Tuning a nanobody against a MarR family regulator

The target is a MarR family winged helix-turn-helix transcriptional regulator from Erwiniaceae. Its binding site here is mostly helices and loops, mixing hydrophobic patches with acidic side chains and exposed backbone.

Target sequence: MSNVINTESLILSHLTNHEGQTPGEIADAIGRTSGMVRRTLQTMTELGQVWRDEYTRYFTSIPDACKDLKFIEMSHKAYGYQDSGMWNCAADAWLKAFDCTKNPGLREKAINCRKACIAEANRRIPKPEPDPLLGRSYSR

The binder is a 113-residue nanobody, which starts as: QVQLQESGGGLVQPGGSLRLSCAASGTSFSYYYMGWYRQAPGKERELVASINSTGHANYAESVEGRFTISRDNVKNTLYLQMNSLKPEDTAMYYCRDFFYGSWGQGTQVTVSS

Co-folded model of the target and the binder:
Amino acid sequence: MSNVINTESLILSHLTNHEGQTPGEIADAIGRTSGMVRRTLQTMTELGQVWRDEYTRYFTSIPDACKDLKFIEMSHKAYGYQDSGMWNCAADAWLKAFDCTKNPGLREKAINCRKACIAEANRRIPKPEPDPLLGRSYSR
Amino acid sequence: QVQLQESGGGLVQPGGSLRLSCAASGTSFSYYYMGWYRQAPGKERELVASINSTGHANYAESVEGRFTISRDNVKNTLYLQMNSLKPEDTAMYYCRDFFYGSWGQGTQVTVSS
């Protein structure tokens, strides 16, 4: 059963009518804590549901999509790779997206999305528990 | 850019069903989120349902269990199956993309006896 009072749905409904708000303004408007809203917005940004600018204001669409066709193409590829679980390929596509634009908000989105992809890639390969003996021999 | 055109609205009695369609042209939407919104007279637009590129959907509380969002990425078409319609579902329904921020012109759904 999906969450009936879903923070994501509340954010999208609110922002659609009040574009360009900060996490604090959004939290006040929808009756959630700033911490919850910030965490939810981070995930929504990584999934492509929202966009942020250099002043940490959030939007429900790419602010100036018509000026940046290469960024749009690379972000489409990155999301496609994420949907397929190809996190390293997605990270590379986000780096290319960063390089395709001079828009500060889009560059920040690309960096944040890339960081999330790299973190996800690293989580898929579990590290062995540290060997106490190995730690001693490393320091010798 | 993407251009969006809704269809399938109309007048229906309570308990009835309608299927809304949203045709997208200009570019493929296969890689990003789409959604249905509605706006009742005197109210702001509200999210009804959203769906990601792989078909995973999310719903507003007021419609969960009654409405189903779906997409056909080959036809670039978004759907909203609305069952068990109530008078409070009366609104203008809009299709939206979460990448370009494009809206359709809307299709009216009216639920009354």

Numbering runs sequentially along each chain, with no antibody scheme. However plausible they look, all structures and binding effects here are computed rather than measured.

At the outset, the binder's CDR3 loop contacts target residues including E19, W51, T60 and I62. Its framework lies along the target from S9 to H18, while CDR1 reaches target Q49 and H76. Each variant is compared with the parent sequence, meaning the best design so far.

1. The first variant changes N to I at position 58 in CDR2 and F to S at position 98 in CDR3. N58 grazes target N6, E8 and S9, while F98 rests against target L12 and makes a backbone hydrogen bond to W51. Is this a tighter or a looser binder? Result: Tighter, as modelled, and both mutations carry forward. I58 sits against target E8, and S98 keeps the W51 bond while adding one to the backbone of target G48. Elsewhere, binder R96 and F99 gain contacts, while Y37 and W103 lose some with target T16. The new hydrogen bond at 98 may help, but this variant cannot separate the mutations.

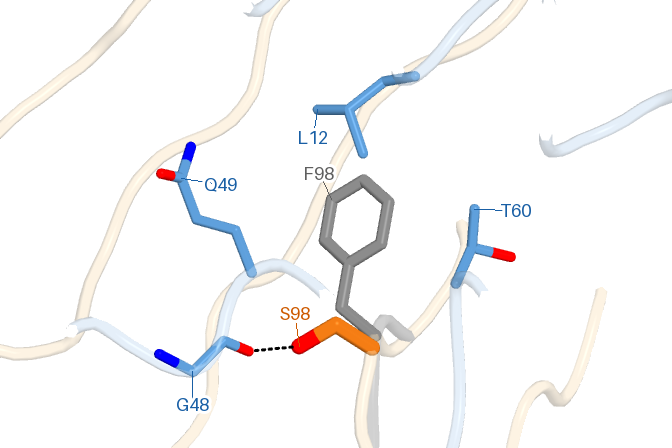
F to S at position 98, with the old side chain gray, the new one orange, and target L12, G48, Q49 and T60 blue. Throughout, dashed lines are the polar contacts of just the one model drawn; a bond that most other predictions lack is treated as absent in the text.

2. Next come S to T at position 98 and Y to W at position 100, both in CDR3. S98 bonds to target G48 and W51, and Y100 leans on target I72. Is the pair harmful or helpful? Result: Harmful, by prediction, so the parent sequence stays. W100 still meets I72, but T98 loses the G48 bond, and binder R96 loses contacts with target T60 and S61. Threonine's extra methyl group may disturb this polar network.

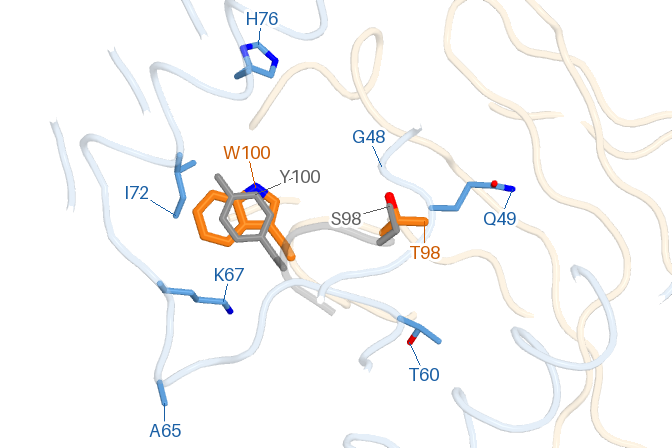
S to T at position 98 and Y to W at position 100, with target residues including G48, T60 and I72.

3. This variant changes Y to Q at position 59 in CDR2 and S to L at position 98. Y59 skims target N6 and S9, while S98 bonds to target G48 and W51. Does predicted binding go up, go down or stay flat? Result: Down, steeply, and both mutations are dropped. No reliable bound structure emerges. Leucine cannot make serine's side-chain hydrogen bond, but either mutation could be responsible.

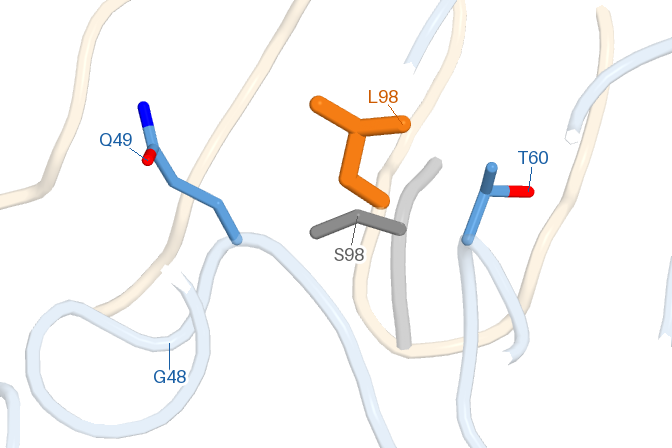
S to L at position 98, with target G48, Q49 and T60.

4. Here the mutations are S to R at position 30 in CDR1 and S to P at position 53 in CDR2. Neither serine holds a steady target contact in the parent sequence. Is this an upgrade? Result: Yes, a predicted upgrade, and both are kept. R30 forms a salt bridge with target D83, P53 makes no lasting contact, and binder Y100 leaves target I72. The charge pairing is a likely contributor, though proline could also help by stiffening its loop.

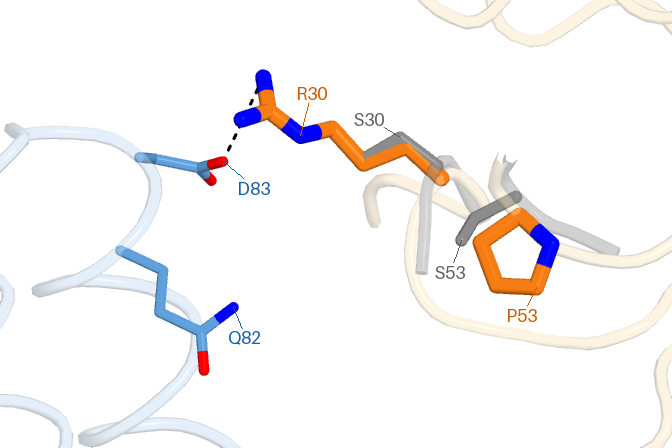
S to R at position 30 and S to P at position 53, with target Q82 and D83 and the old binder overlaid on the new pose.

5. T to N at position 54 alters a CDR2 residue with no stable partner on the target. If this variant were made, would it lose grip? Result: No, its grip is expected to stay about the same, and the parent sequence is retained. N54 finds no partner either, which may be why exchanging these small polar residues matters little.

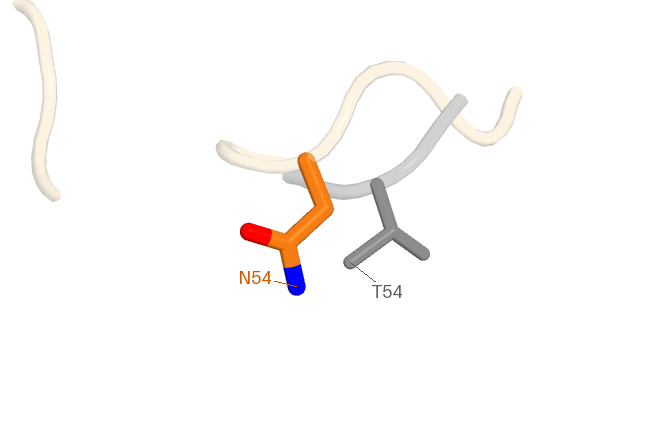
T to N at position 54, with no target residue close enough to draw.

6. S to M at position 50 lengthens a CDR2 side chain that only brushes target L12 and Q49. Does it reduce affinity? Result: Yes, computed affinity decreases, so serine stays. M50 presses against both residues, but more contact need not mean a better fit. The space may be too cramped for methionine.

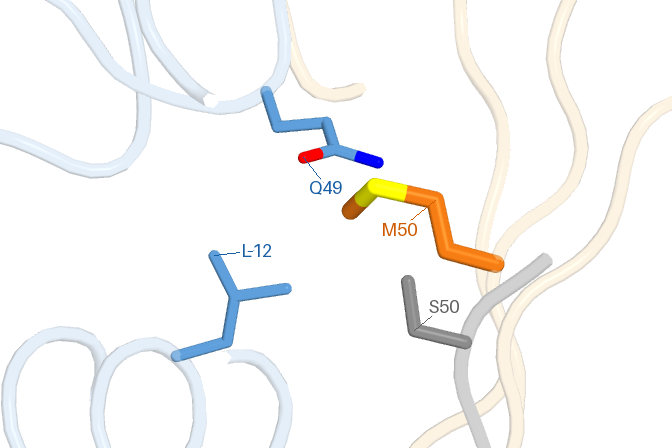
S to M at position 50, with target L12 and Q49.

7. N to A at position 52 trims a CDR2 residue that has no persistent target contact. Does the variant bind more tightly or more loosely? Result: More tightly, by prediction, and it becomes the parent sequence. A52 makes no steady contact either, so contacts do not explain the gain.

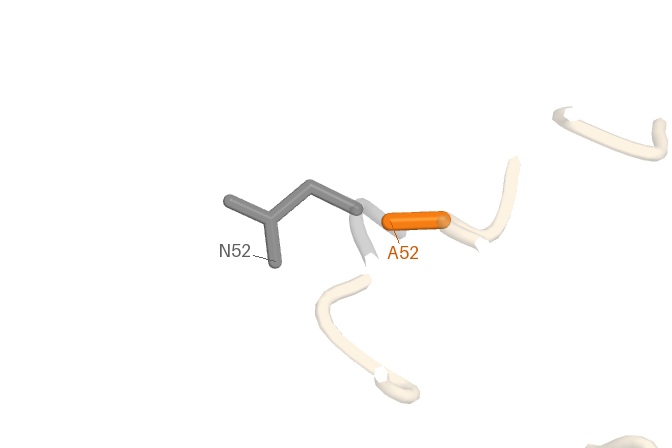
N to A at position 52, with no target residue within drawing range.

8. H to R at position 56 replaces another CDR2 residue without a regular target partner. Is it harmful or helpful? Result: Harmful, as modelled, and histidine is retained. R56 just reaches target E8. Their opposite charges yield no salt bridge, and this faint contact leaves the loss unexplained.

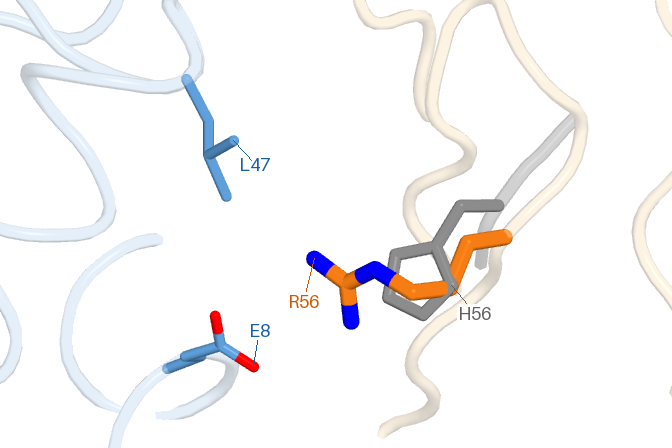
H to R at position 56, with target E8 and L47.

9. S to M at position 50 returns, now alongside binder A52. The serine still lightly touches target L12 and Q49. Is predicted binding up, down or flat? Result: Down by a wide margin, so the mutation is discarded. M50 lies against both residues, while binder I58 loses its contact with target E8. The larger side chain may be displacing its neighbors.

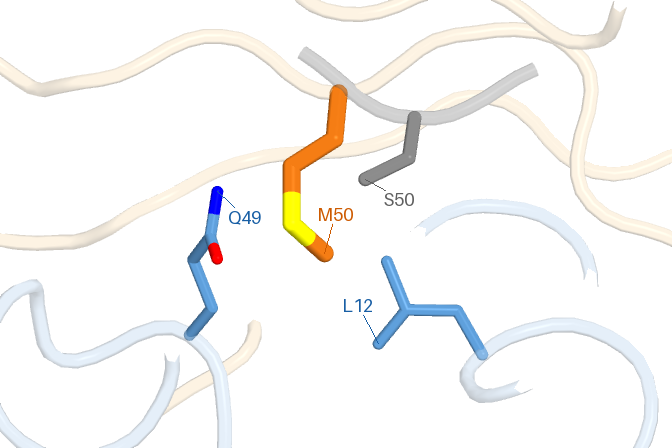
S to M at position 50, beside target L12 and Q49.

10. G to P at position 101 changes a CDR3 residue in glancing contact with target S61. Is it an upgrade? Result: No, a predicted downgrade, and glycine stays. P101 settles against S61, but its ring restricts the backbone. The loop may need a shape that glycine adopts more easily.

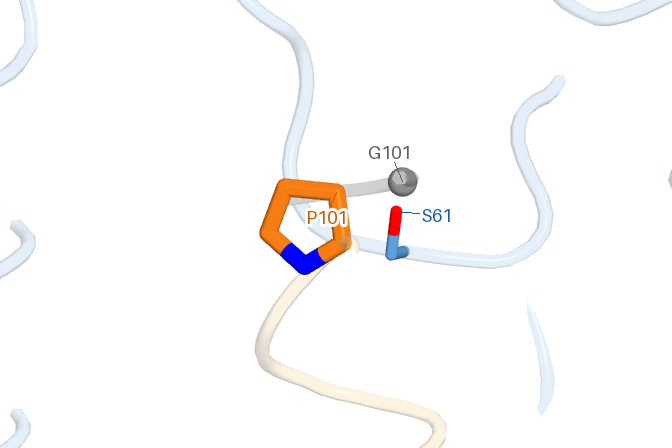
G to P at position 101, with target S61.

11. This variant combines R to M at position 30 with I to V at position 58. R30 pairs with target D83, and I58 rests on target E8. Would the binder lose grip? Result: Yes, its grip is expected to loosen, and neither mutation is kept. M30 has no steady contact, V58 still meets E8, and binder S50 gains a hydrogen bond to target Q49. Losing the salt bridge is the likeliest cost, although valine's effect is not isolated.

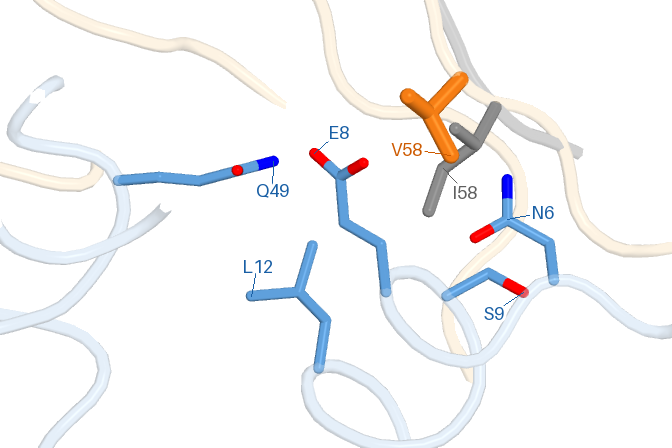
I to V at position 58, with target N6, E8, S9, L12 and Q49.

12. S to F at position 98 restores the starting residue, replacing the serine that bonds to target G48 and W51. Does this reduce affinity? Result: Yes, modelled affinity falls, so S98 remains. F98 keeps the W51 backbone bond and contacts target L12 and T60, while binder Y31 and Y37 also gain contacts. The G48 bond disappears, however. This single mutation suggests that a small hydrogen bond donor suits the spot better than an aromatic ring.

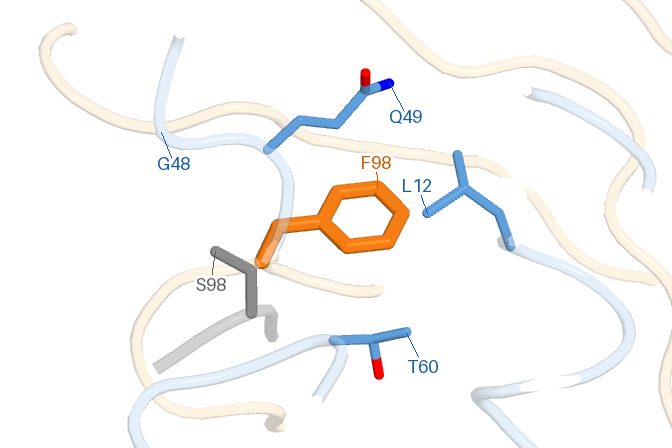
S to F at position 98, with target L12, G48, Q49 and T60.

13. Now S to M at position 50 joins H to R at position 56. S50 grazes target L12 and Q49, and H56 has no stable contact. Is the combination harmful or helpful? Result: Harmful, by prediction, and the parent sequence stands. M50 presses on both target residues, R56 finds no partner, and binder L47 stops packing against target S13. Crowding at position 50 could again contribute.

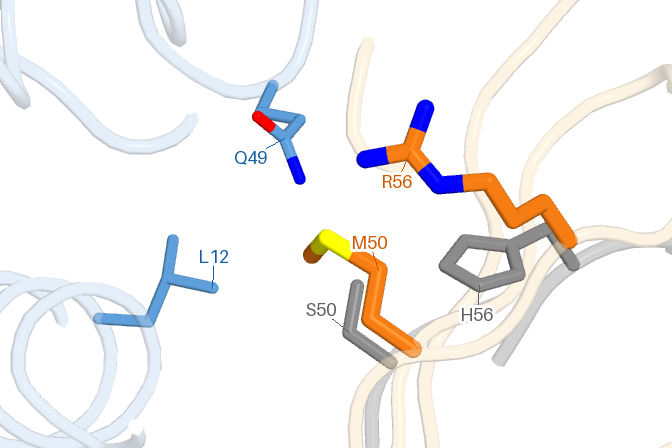
S to M at position 50 and H to R at position 56, with target L12 and Q49.

14. Y to D at position 31 replaces a CDR1 ring that now lies against target Y79. Does computed binding go up, go down or stay flat? Result: Down, so tyrosine is kept. D31 still touches Y79, but brings a negative charge close to target D83. Repulsion and the loss of aromatic surface are both plausible causes.

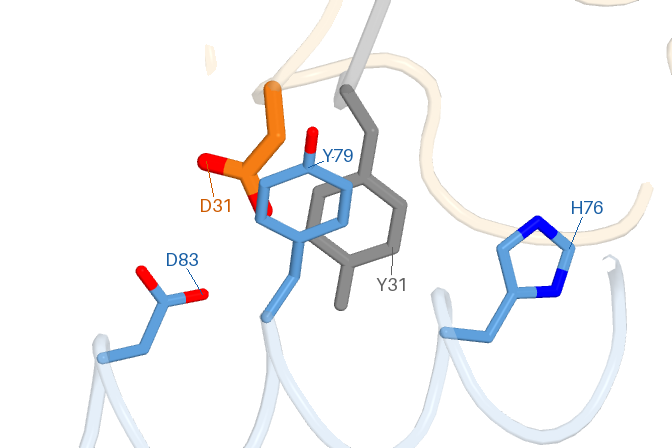
Y to D at position 31, with target H76, Y79 and D83.

15. This variant pairs S to M at position 50 with T to N at position 54. S50 skims target L12 and Q49, while T54 has no lasting contact. Would it lose grip? Result: Yes, its predicted grip loosens greatly, and the pair is dropped. M50 meets L12 and Q49, N54 remains unengaged, and binder L47 again loses its packing against target S13. Methionine is the likelier cause, since N54 alone makes little difference in an earlier parent sequence.

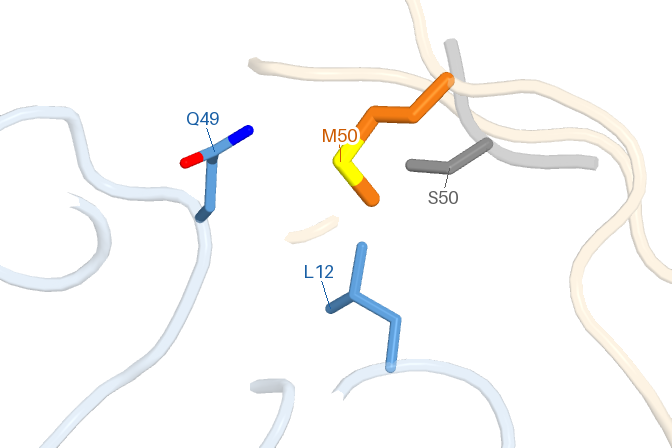
S to M at position 50, shown with target L12 and Q49.

The best design is variant 7, which has a confidently modelled interface and is predicted to bind far better than the start. It carries S to R at position 30, N to A at 52, S to P at 53, N to I at 58 and F to S at 98.

Final sequence: QVQLQESGGGLVQPGGSLRLSCAASGTSFRYYYMGWYRQAPGKERELVASIAPTGHAIYAESVEGRFTISRDNVKNTLYLQMNSLKPEDTAMYYCRDSFYGSWGQGTQVTVSS

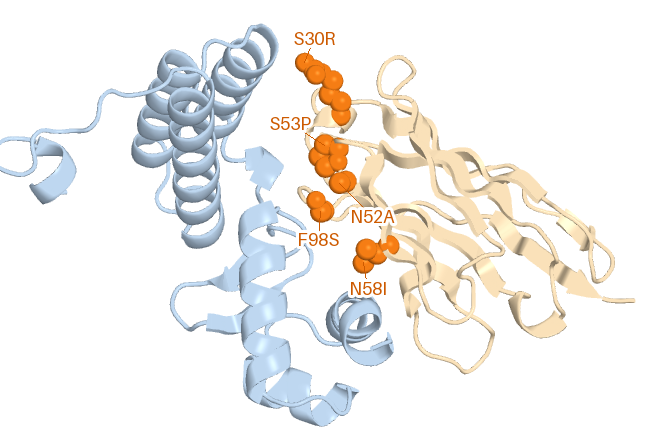
The final complex, with the target pale blue, the binder pale orange and side chains that differ from the start as orange spheres.

What does this target want from a binder? The predictions favor a CDR3 that combines polar bonds with aromatic packing. Binder R96 forms a salt bridge with target E19 and hydrogen bonds to T60 and S61, while a small serine at 98 reaches the backbone of target G48. Binder F99 nestles among target W51, I62, A65 and L106. Framework residues Y37, E44, R45 and L47 hold the target stretch from S9 to H18. Of these positions only 98 is varied, so the others' roles rest on modelled contacts alone.

In CDR1, the predictions favor a positive charge at 30 facing target D83 and an aromatic ring at 31 against target Y79. In CDR2, they favor small side chains, with serine at 50 and alanine at 52. Binder P53 and I58 belong to improved variants, though neither is tested alone. They disfavor methionine at 50, bulk at 98, a negative charge at 31, arginine at 56 and proline at 101, even where the new side chain touches more of the target.